A surface that mixes arginines with nonpolar patches poses a chemical problem: a binder has to cover the greasy parts while compensating every charged or polar group that it takes away from water. Such a site lay on the target here, a protein with a putative pyridoxamine 5'-phosphate oxidase domain from an Actinomycetota bacterium. All structures and effects described below came from computation, and none from experiment.

The target sequence was: MRGDGTPGSCPVTPYVVNGQVVVTSTLAFTAKAAAVRRDARVALLAGGQLAVGSAEVFVDDSPRWFDENIREAEMEKFPPTRSILAVPGHRCLFPWYVGRIVIRFTPDSIERVEGGDEITATQLVNGKLRIEPILVEADGTPAVADLHDGAAQILFHEEHEKMADLRQVSLRGSVSEGRFLEIHRSGSLAPSPTGACAQLGELRSMARSARRNRDKISSWRAA

The starting design, an 86-residue minibinder, was: MTKEELIERIERKMRAVEEDDDEANSEANEIEMRKLEAMLEAVKEGRVEEIEENANGRVEVELEDGEVLYGFLIDDDDDDLFGSYF

Structure prediction before any mutation:
Amino acid sequence: MRGDGTPGSCPVTPYVVNGQVVVTSTLAFTAKAAAVRRDARVALLAGGQLAVGSAEVFVDDSPRWFDENIREAEMEKFPPTRSILAVPGHRCLFPWYVGRIVIRFTPDSIERVEGGDEITATQLVNGKLRIEPILVEADGTPAVADLHDGAAQILFHEEHEKMADLRQVSLRGSVSEGRFLEIHRSGSLAPSPTGACAQLGELRSMARSARRNRDKISSWRAA
Amino acid sequence: MTKEELIERIERKMRAVEEDDDEANSEANEIEMRKLEAMLEAVKEGRVEEIEENANGRVEVELEDGEVLYGFLIDDDDDDLFGSYF
């Protein structure tokens, strides 16, 4: 849940650790964990199944949890991790990347959901999170006729080059009388630019974010 | 993204760079600040033809003369789940 009480959603890379579904972020990005700490209700859509339940946050700002639990699986799945871990001395250069904020998910219910997950709508309906695959109209607008009135977040996401090129657009707004009124938009489905200078700039910006997050993350570890 | 939204995001990022007091990064932060200032000036002067943002928060602006400026404008905001793959 966002700070204003409206639902948020994002694409994630889940893992199974000791029989439990987990989602992680590096220390540069705290938004998922902040949302869970604010409101533990979580929904996960994957493989034609919608799981609704709760989550809790665990922090290990050392490389130990990452190394012991997801390093091998993430190396297989996620090209950015392969690139970072190929750098000699990455534990010294990118300690924020191998430290992890871990979100442990506990499902209360699971139901089948038809449709893909490339375009989804997320709503809070009668206190319960719902994620629904949706279509677009011919003009590219979200097809929201079957959604509930109220706040909605629309997520477009595309995975290209076996997760080497991940694209997303997030729309936030409301549904009323079968129409979506967009309030905010972020992201792009355009191909990501390539180049060493661009990638270095991204890494430096993430490292700065991790330094700014240090006190917040430390407070989450102590809690 | 509107011109006004882009200005706000650039200015927010400039504040984040200014607040980073890590001495090991002071030279890189000065370079980034100059880039952000150039982008902000171009937007305010109406020289921007096209704006594009990628999933990692990189924003590119194409100017009237074909020059491309860029910045990493996503910020870790508790209310913004953008950048969630990392």

Each mutant was built on, and compared with, the best design so far, called the template.

Our model estimated that F86->L diminished binding, and the mutant had no reliable pose. The binder's terminal F86 had rested against target F29, F78, P80 and M206 while its backbone hydrogen-bonded to target T26. Leucine is also hydrophobic, but probably lacked the broad, flat face that this aromatic pocket favored.

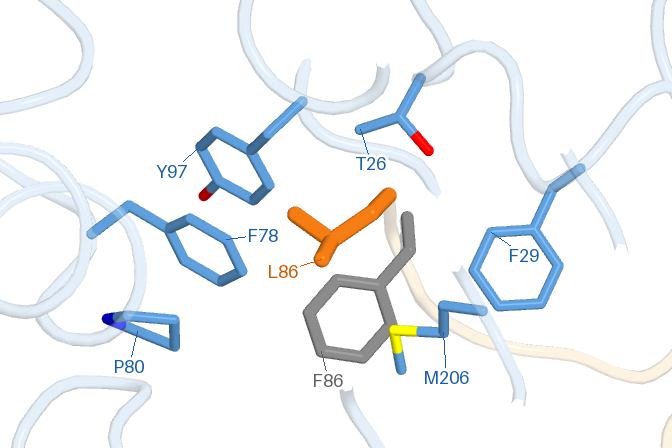
The F86->L swap near target F29, F78, P80 and M206, with the old side chain in gray, the new one in orange and target residues in blue. Here and below, any dashes link polar atoms that lie close in one sampled model; a bond that most other predictions lack is treated as absent in the text.

Incorporating D76->L was predicted to reduce affinity, again leaving the binder's placement uncertain. D76, in a binder loop, had hydrogen-bonded to target N213 and to both the side chain and backbone of T30. Leucine has a similar shape but cannot form those bonds, so it presumably left polar groups unpartnered.

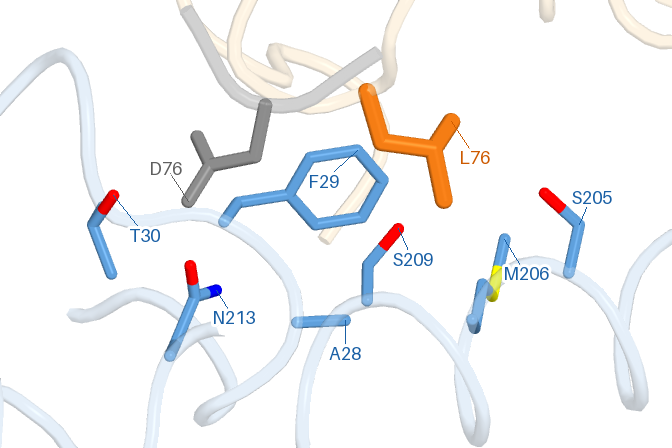
The D76->L swap beside target F29, T30 and N213.

The binder bearing N54->F was predicted to engage the target more tightly than the template did. On the binder's first strand, asparagine had touched only target P193, whereas phenylalanine covered A190, S192 and P193. Aromatic rings stack well against proline, which likely explained the gain. This mutant became the template.

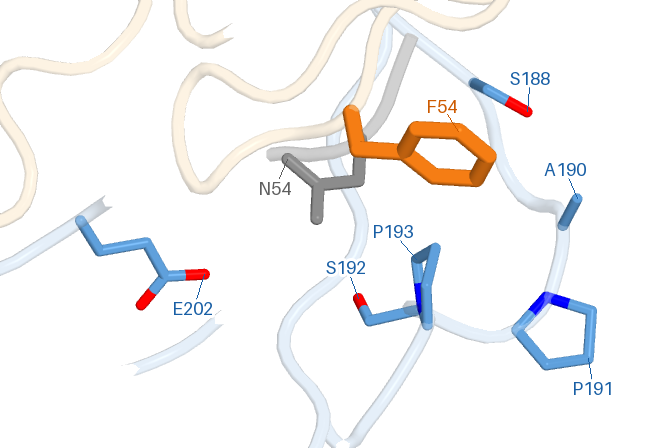
The N54->F swap against the target loop from S188 to P193.

As for A16->E + E52->F + E53->M + L81->A, the model expected weaker binding, and no dependable pose emerged. Binder A16 had touched target R212, E52 and E53 had hydrogen-bonded to target S188, and L81 had nestled among target G8, S9, C10, A31 and K32. Losing the leucine's bulk or the E52 hydrogen bond could have hurt, but the swaps could not be judged separately.

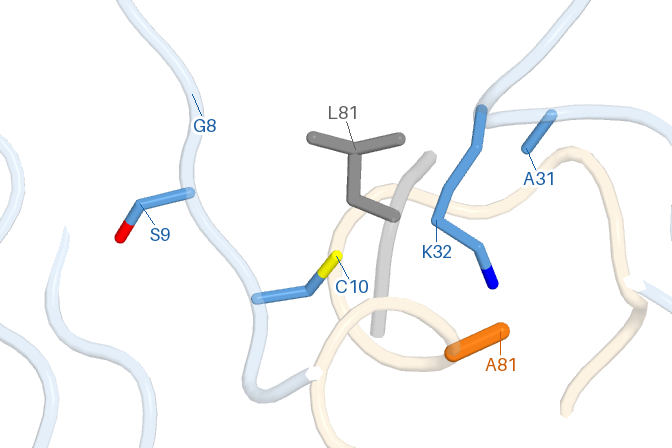
The L81->A swap near target G8, S9, C10, A31 and K32, with the mutant laid onto the template's pose.

Our model estimated that N29->D + F72->Y boosted binding. In the binder's second helix, N29 had hydrogen-bonded to target R208, and the negative D29 formed salt bridges with both R204 and R208. On the third strand, Y72 kept the ring's packing against target A198, G201 and E202 and added a hydrogen bond to the A198 backbone. Either could have helped, and both were carried forward.

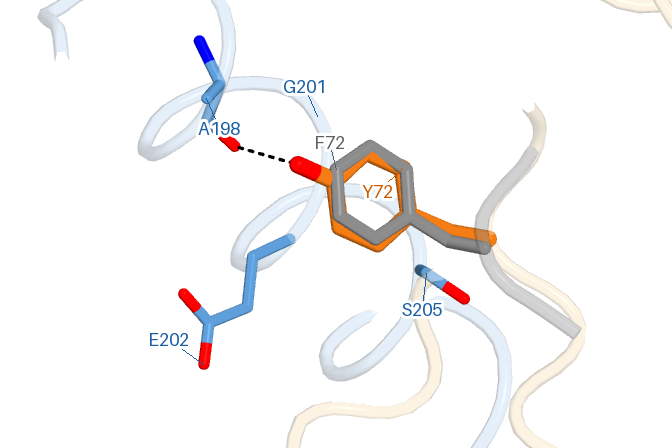
The F72->Y swap beside target A198, G201 and E202.

Incorporating N25->L + E53->D + Y72->F + Y85->P was expected to lower affinity. Binder position 25 had no lasting contact either way, and D53 actually added contacts with target S186 and G187. However, F72 gave up the hydrogen bond to target A198, and P85 touched target F78 where tyrosine had touched L166. Those changes may have outweighed the additions.

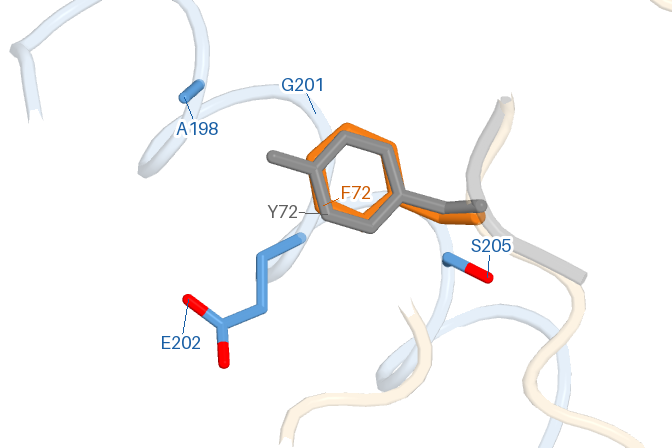
The Y72->F swap beside target A198, G201 and E202.

The binder bearing E53->S + N56->Y was modelled as holding the target less tightly than the template did. S53 kept the backbone pairing with target S188, and Y56 lay against target E202 as asparagine had, so the local contacts did not explain the drop. Elsewhere, binder D20, Y72 and D76 each lost some packing.

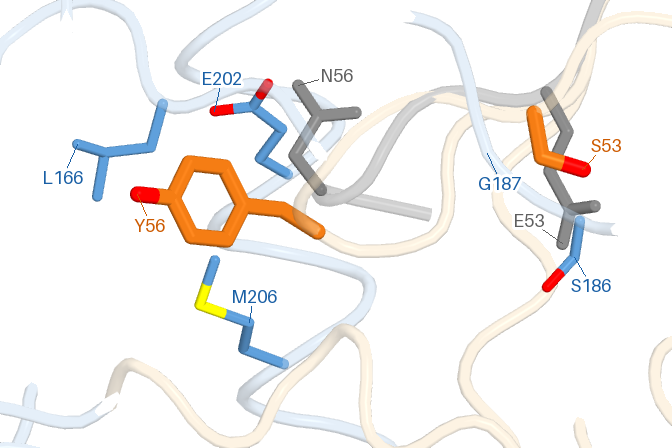
The E53->S + N56->Y swaps with target L166, S186, G187, E202 and M206.

With E53->T + Y72->R, the prediction was much weaker binding, with no trustworthy pose. Binder E53 had paired with target S188 through its backbone, which threonine could in principle also do. Replacing the Y72 ring with a flexible cation near the target's arginine-rich helix was the likelier problem, though it was not tested alone.

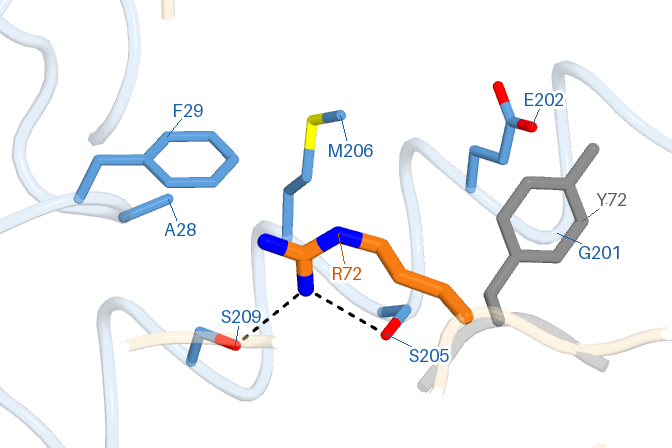
The Y72->R swap near target F29, E202, S205 and M206.

Our model estimated that M1->W + L81->W greatly diminished binding, and it could not place the binder with confidence. Binder M1 had only grazed target R185, while L81 had been enclosed by target G8, S9, C10, A31 and K32. Tryptophan may have been too large for that recess, although the swap at position 1 could have contributed.

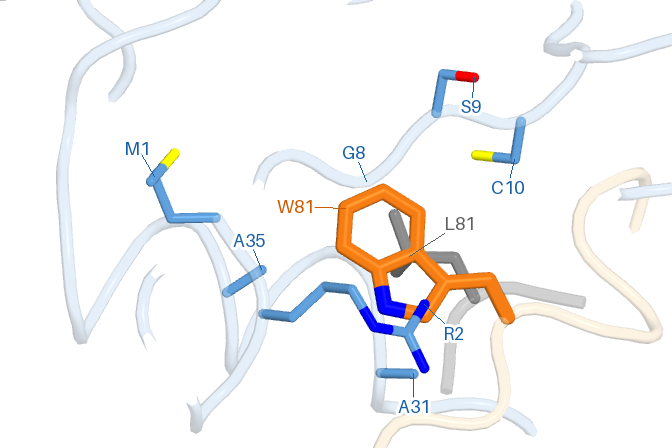
The L81->W swap near target G8, S9, C10 and A31.

Incorporating D20->E + F82->Y was predicted to cut affinity sharply, and the pose became unreliable. Binder D20 had formed salt bridges with target R208 and R211, and F82 had lain against target Q168, S186 and G187. Both swaps look conservative, yet an extra methylene moves a charge, and an extra hydroxyl needs room and a partner. Which mattered more remained unresolved.

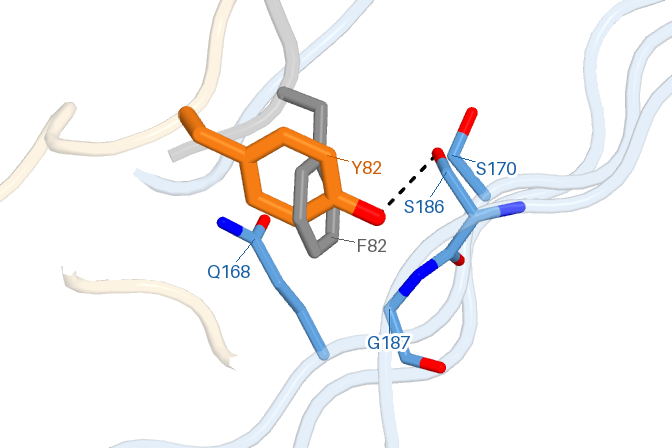
The F82->Y swap near target Q168, S170, S186 and G187.

The binder bearing A16->N + N25->Y + E53->Q + D76->N was predicted to grip the target more tightly than the template did. N16 still touched target R212, and Y25 made no steady contact. Q53 kept the pairing with target S188, and added packing on S186 and a hydrogen bond to the G187 backbone. N76 retained the hydrogen bonds to target T30 and N213, suggesting that this position needed polarity more than charge.

Nearby, binder D22 gained a salt bridge to target R214, and binder E23 and S26 engaged target R204, while binder E32 lost its salt bridges. No single swap could be credited, and all four entered the template.

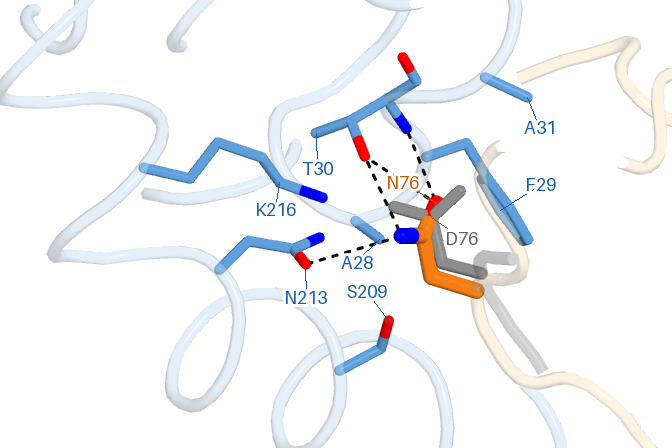
The D76->N swap beside target F29, T30 and N213.

For D20->E + D22->G + A24->R + F54->L, the model expected poorer binding. E20 kept its salt bridges to target R208 and R211, but G22 abandoned target R211 and R214, and R24 brought a positive charge near target R204 without finding a partner. Where F54 had spread from target S188 to P193, L54 touched only A190. Lost coverage and a less acidic loop were both plausible causes.

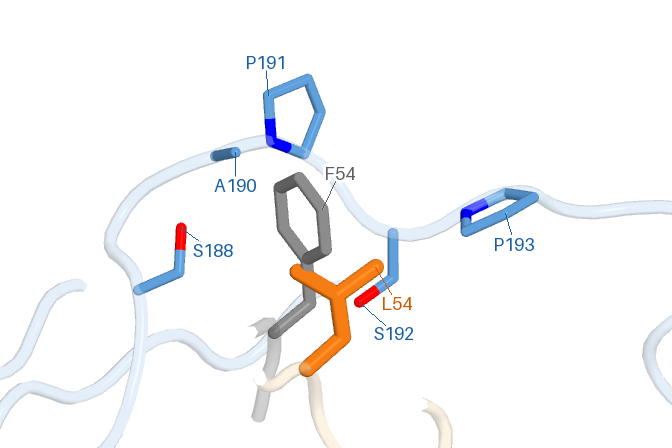
The F54->L swap against target S188, A190, P191, S192 and P193.

Our model estimated that N56->F left binding about the same, so the template stayed. In this binder loop, asparagine had only brushed target S192, P193 and E202, and phenylalanine settled against target L166 and Q199. New packing alone did not guarantee a predicted gain.

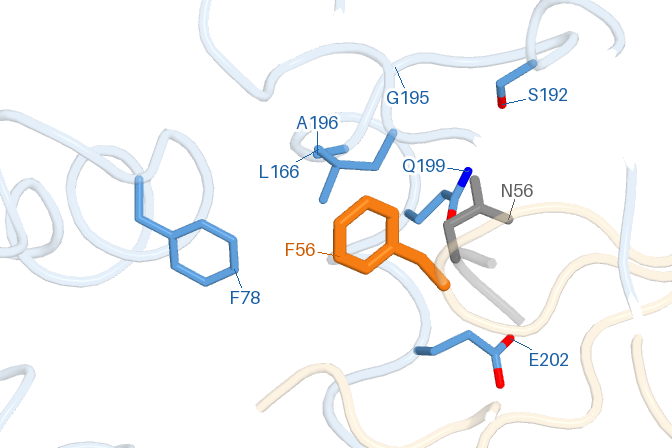
The N56->F swap near target L166, S192, Q199 and E202.

Incorporating N56->F + L81->F was predicted to reduce affinity. This time F56 lay against target E202 and M206, while F81 stayed in the leucine's recess but traded target K32 for A35. Binder D78 also lost its hydrogen bond to target T30. Since N56->F alone had been roughly neutral, suspicion fell on the ring at 81, which may have displaced its loop.

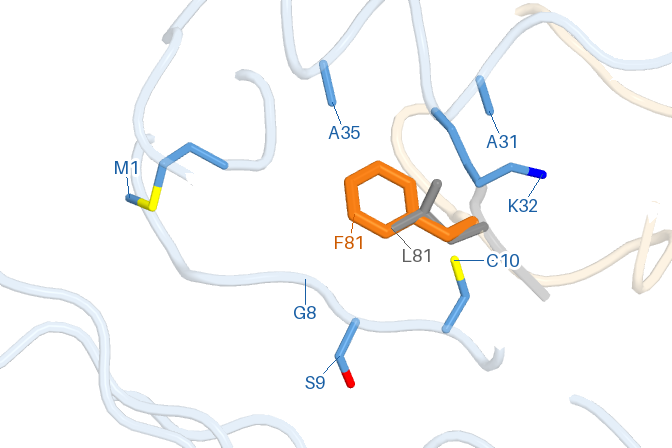
The L81->F swap among target G8, S9, C10, A31, K32 and A35.

The binder bearing N16->E + I74->L was computed to engage the target less tightly than the template did. E16 gained a salt bridge with target R212, and L74 kept target F29 and M206 but shifted from E202 to S209. Binder K13 lost its hydrogen bond to target S205, and binder D20 and D22 lost packing on target arginines. New salt bridges, including those regained by binder E32, apparently did not offset the altered fit.

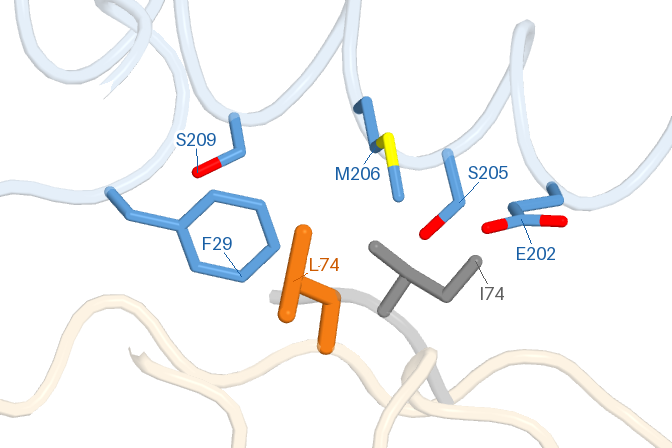
The I74->L swap near target F29, E202, M206 and S209.

With E32->M + F86->Y, the prediction was stronger binding. Binder E32 no longer had a steady partner, and methionine only skimmed target E202, S205 and R208. Y86 kept a backbone hydrogen bond to target T26 and the packing on F78, P80 and M206, while exchanging target F29 for Y97. Binder N56 also gained a hydrogen bond to target S192. Removing an idle charge or extending the ring could have helped, and both swaps were kept.

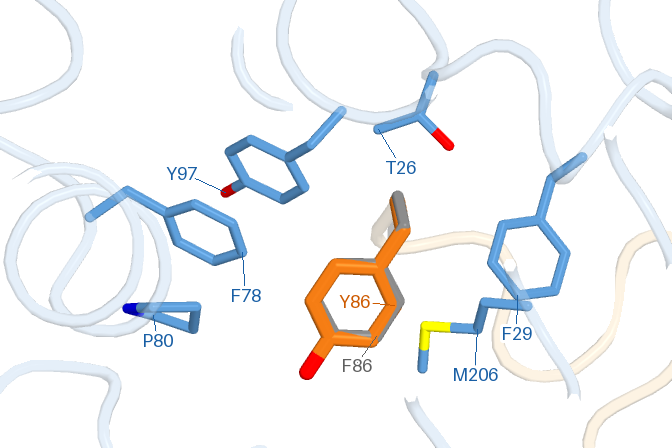
The F86->Y swap among target T26, F29, F78, P80, Y97 and M206.

That mutant was the best design overall, with a confidently modelled interface and far better predicted binding than the start. It carried A16->N + N25->Y + N29->D + E32->M + E53->Q + N54->F + F72->Y + D76->N + F86->Y.

Its sequence was: MTKEELIERIERKMRNVEEDDDEAYSEADEIMMRKLEAMLEAVKEGRVEEIEQFANGRVEVELEDGEVLYGYLIDNDDDDLFGSYY

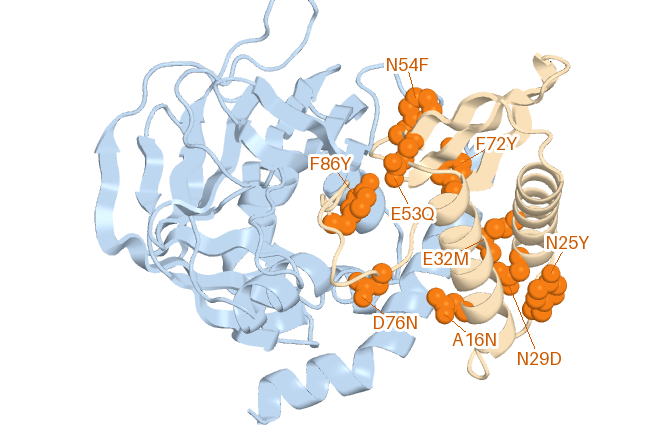
The final complex, with the target in pale blue, the binder in pale orange and side chains that differ from the start as orange spheres.

For this target, the predictions favored aromatic rings at binder position 54, over the target's proline-rich loop, and at 86, beside target F78, P80 and M206. Position 76 called for a small hydrogen-bonding side chain facing target T30 and N213. Leucine was disfavored at 76 and 86 and, in a combined mutant, at 54.

With less direct evidence, the predictions also favored tyrosine at binder position 72, isoleucine at 74, leucine at 81 and phenylalanine at 82, along with backbone pairing between binder position 53 and target S188. Acidic binder residues at 20, 22, 23 and 29 suited the helix bearing target R204, R208 and R211. The things to avoid were shrinking or enlarging L81, placing arginine near that positive helix, and trusting an extra contact or salt bridge without checking what it cost the rest of the interface.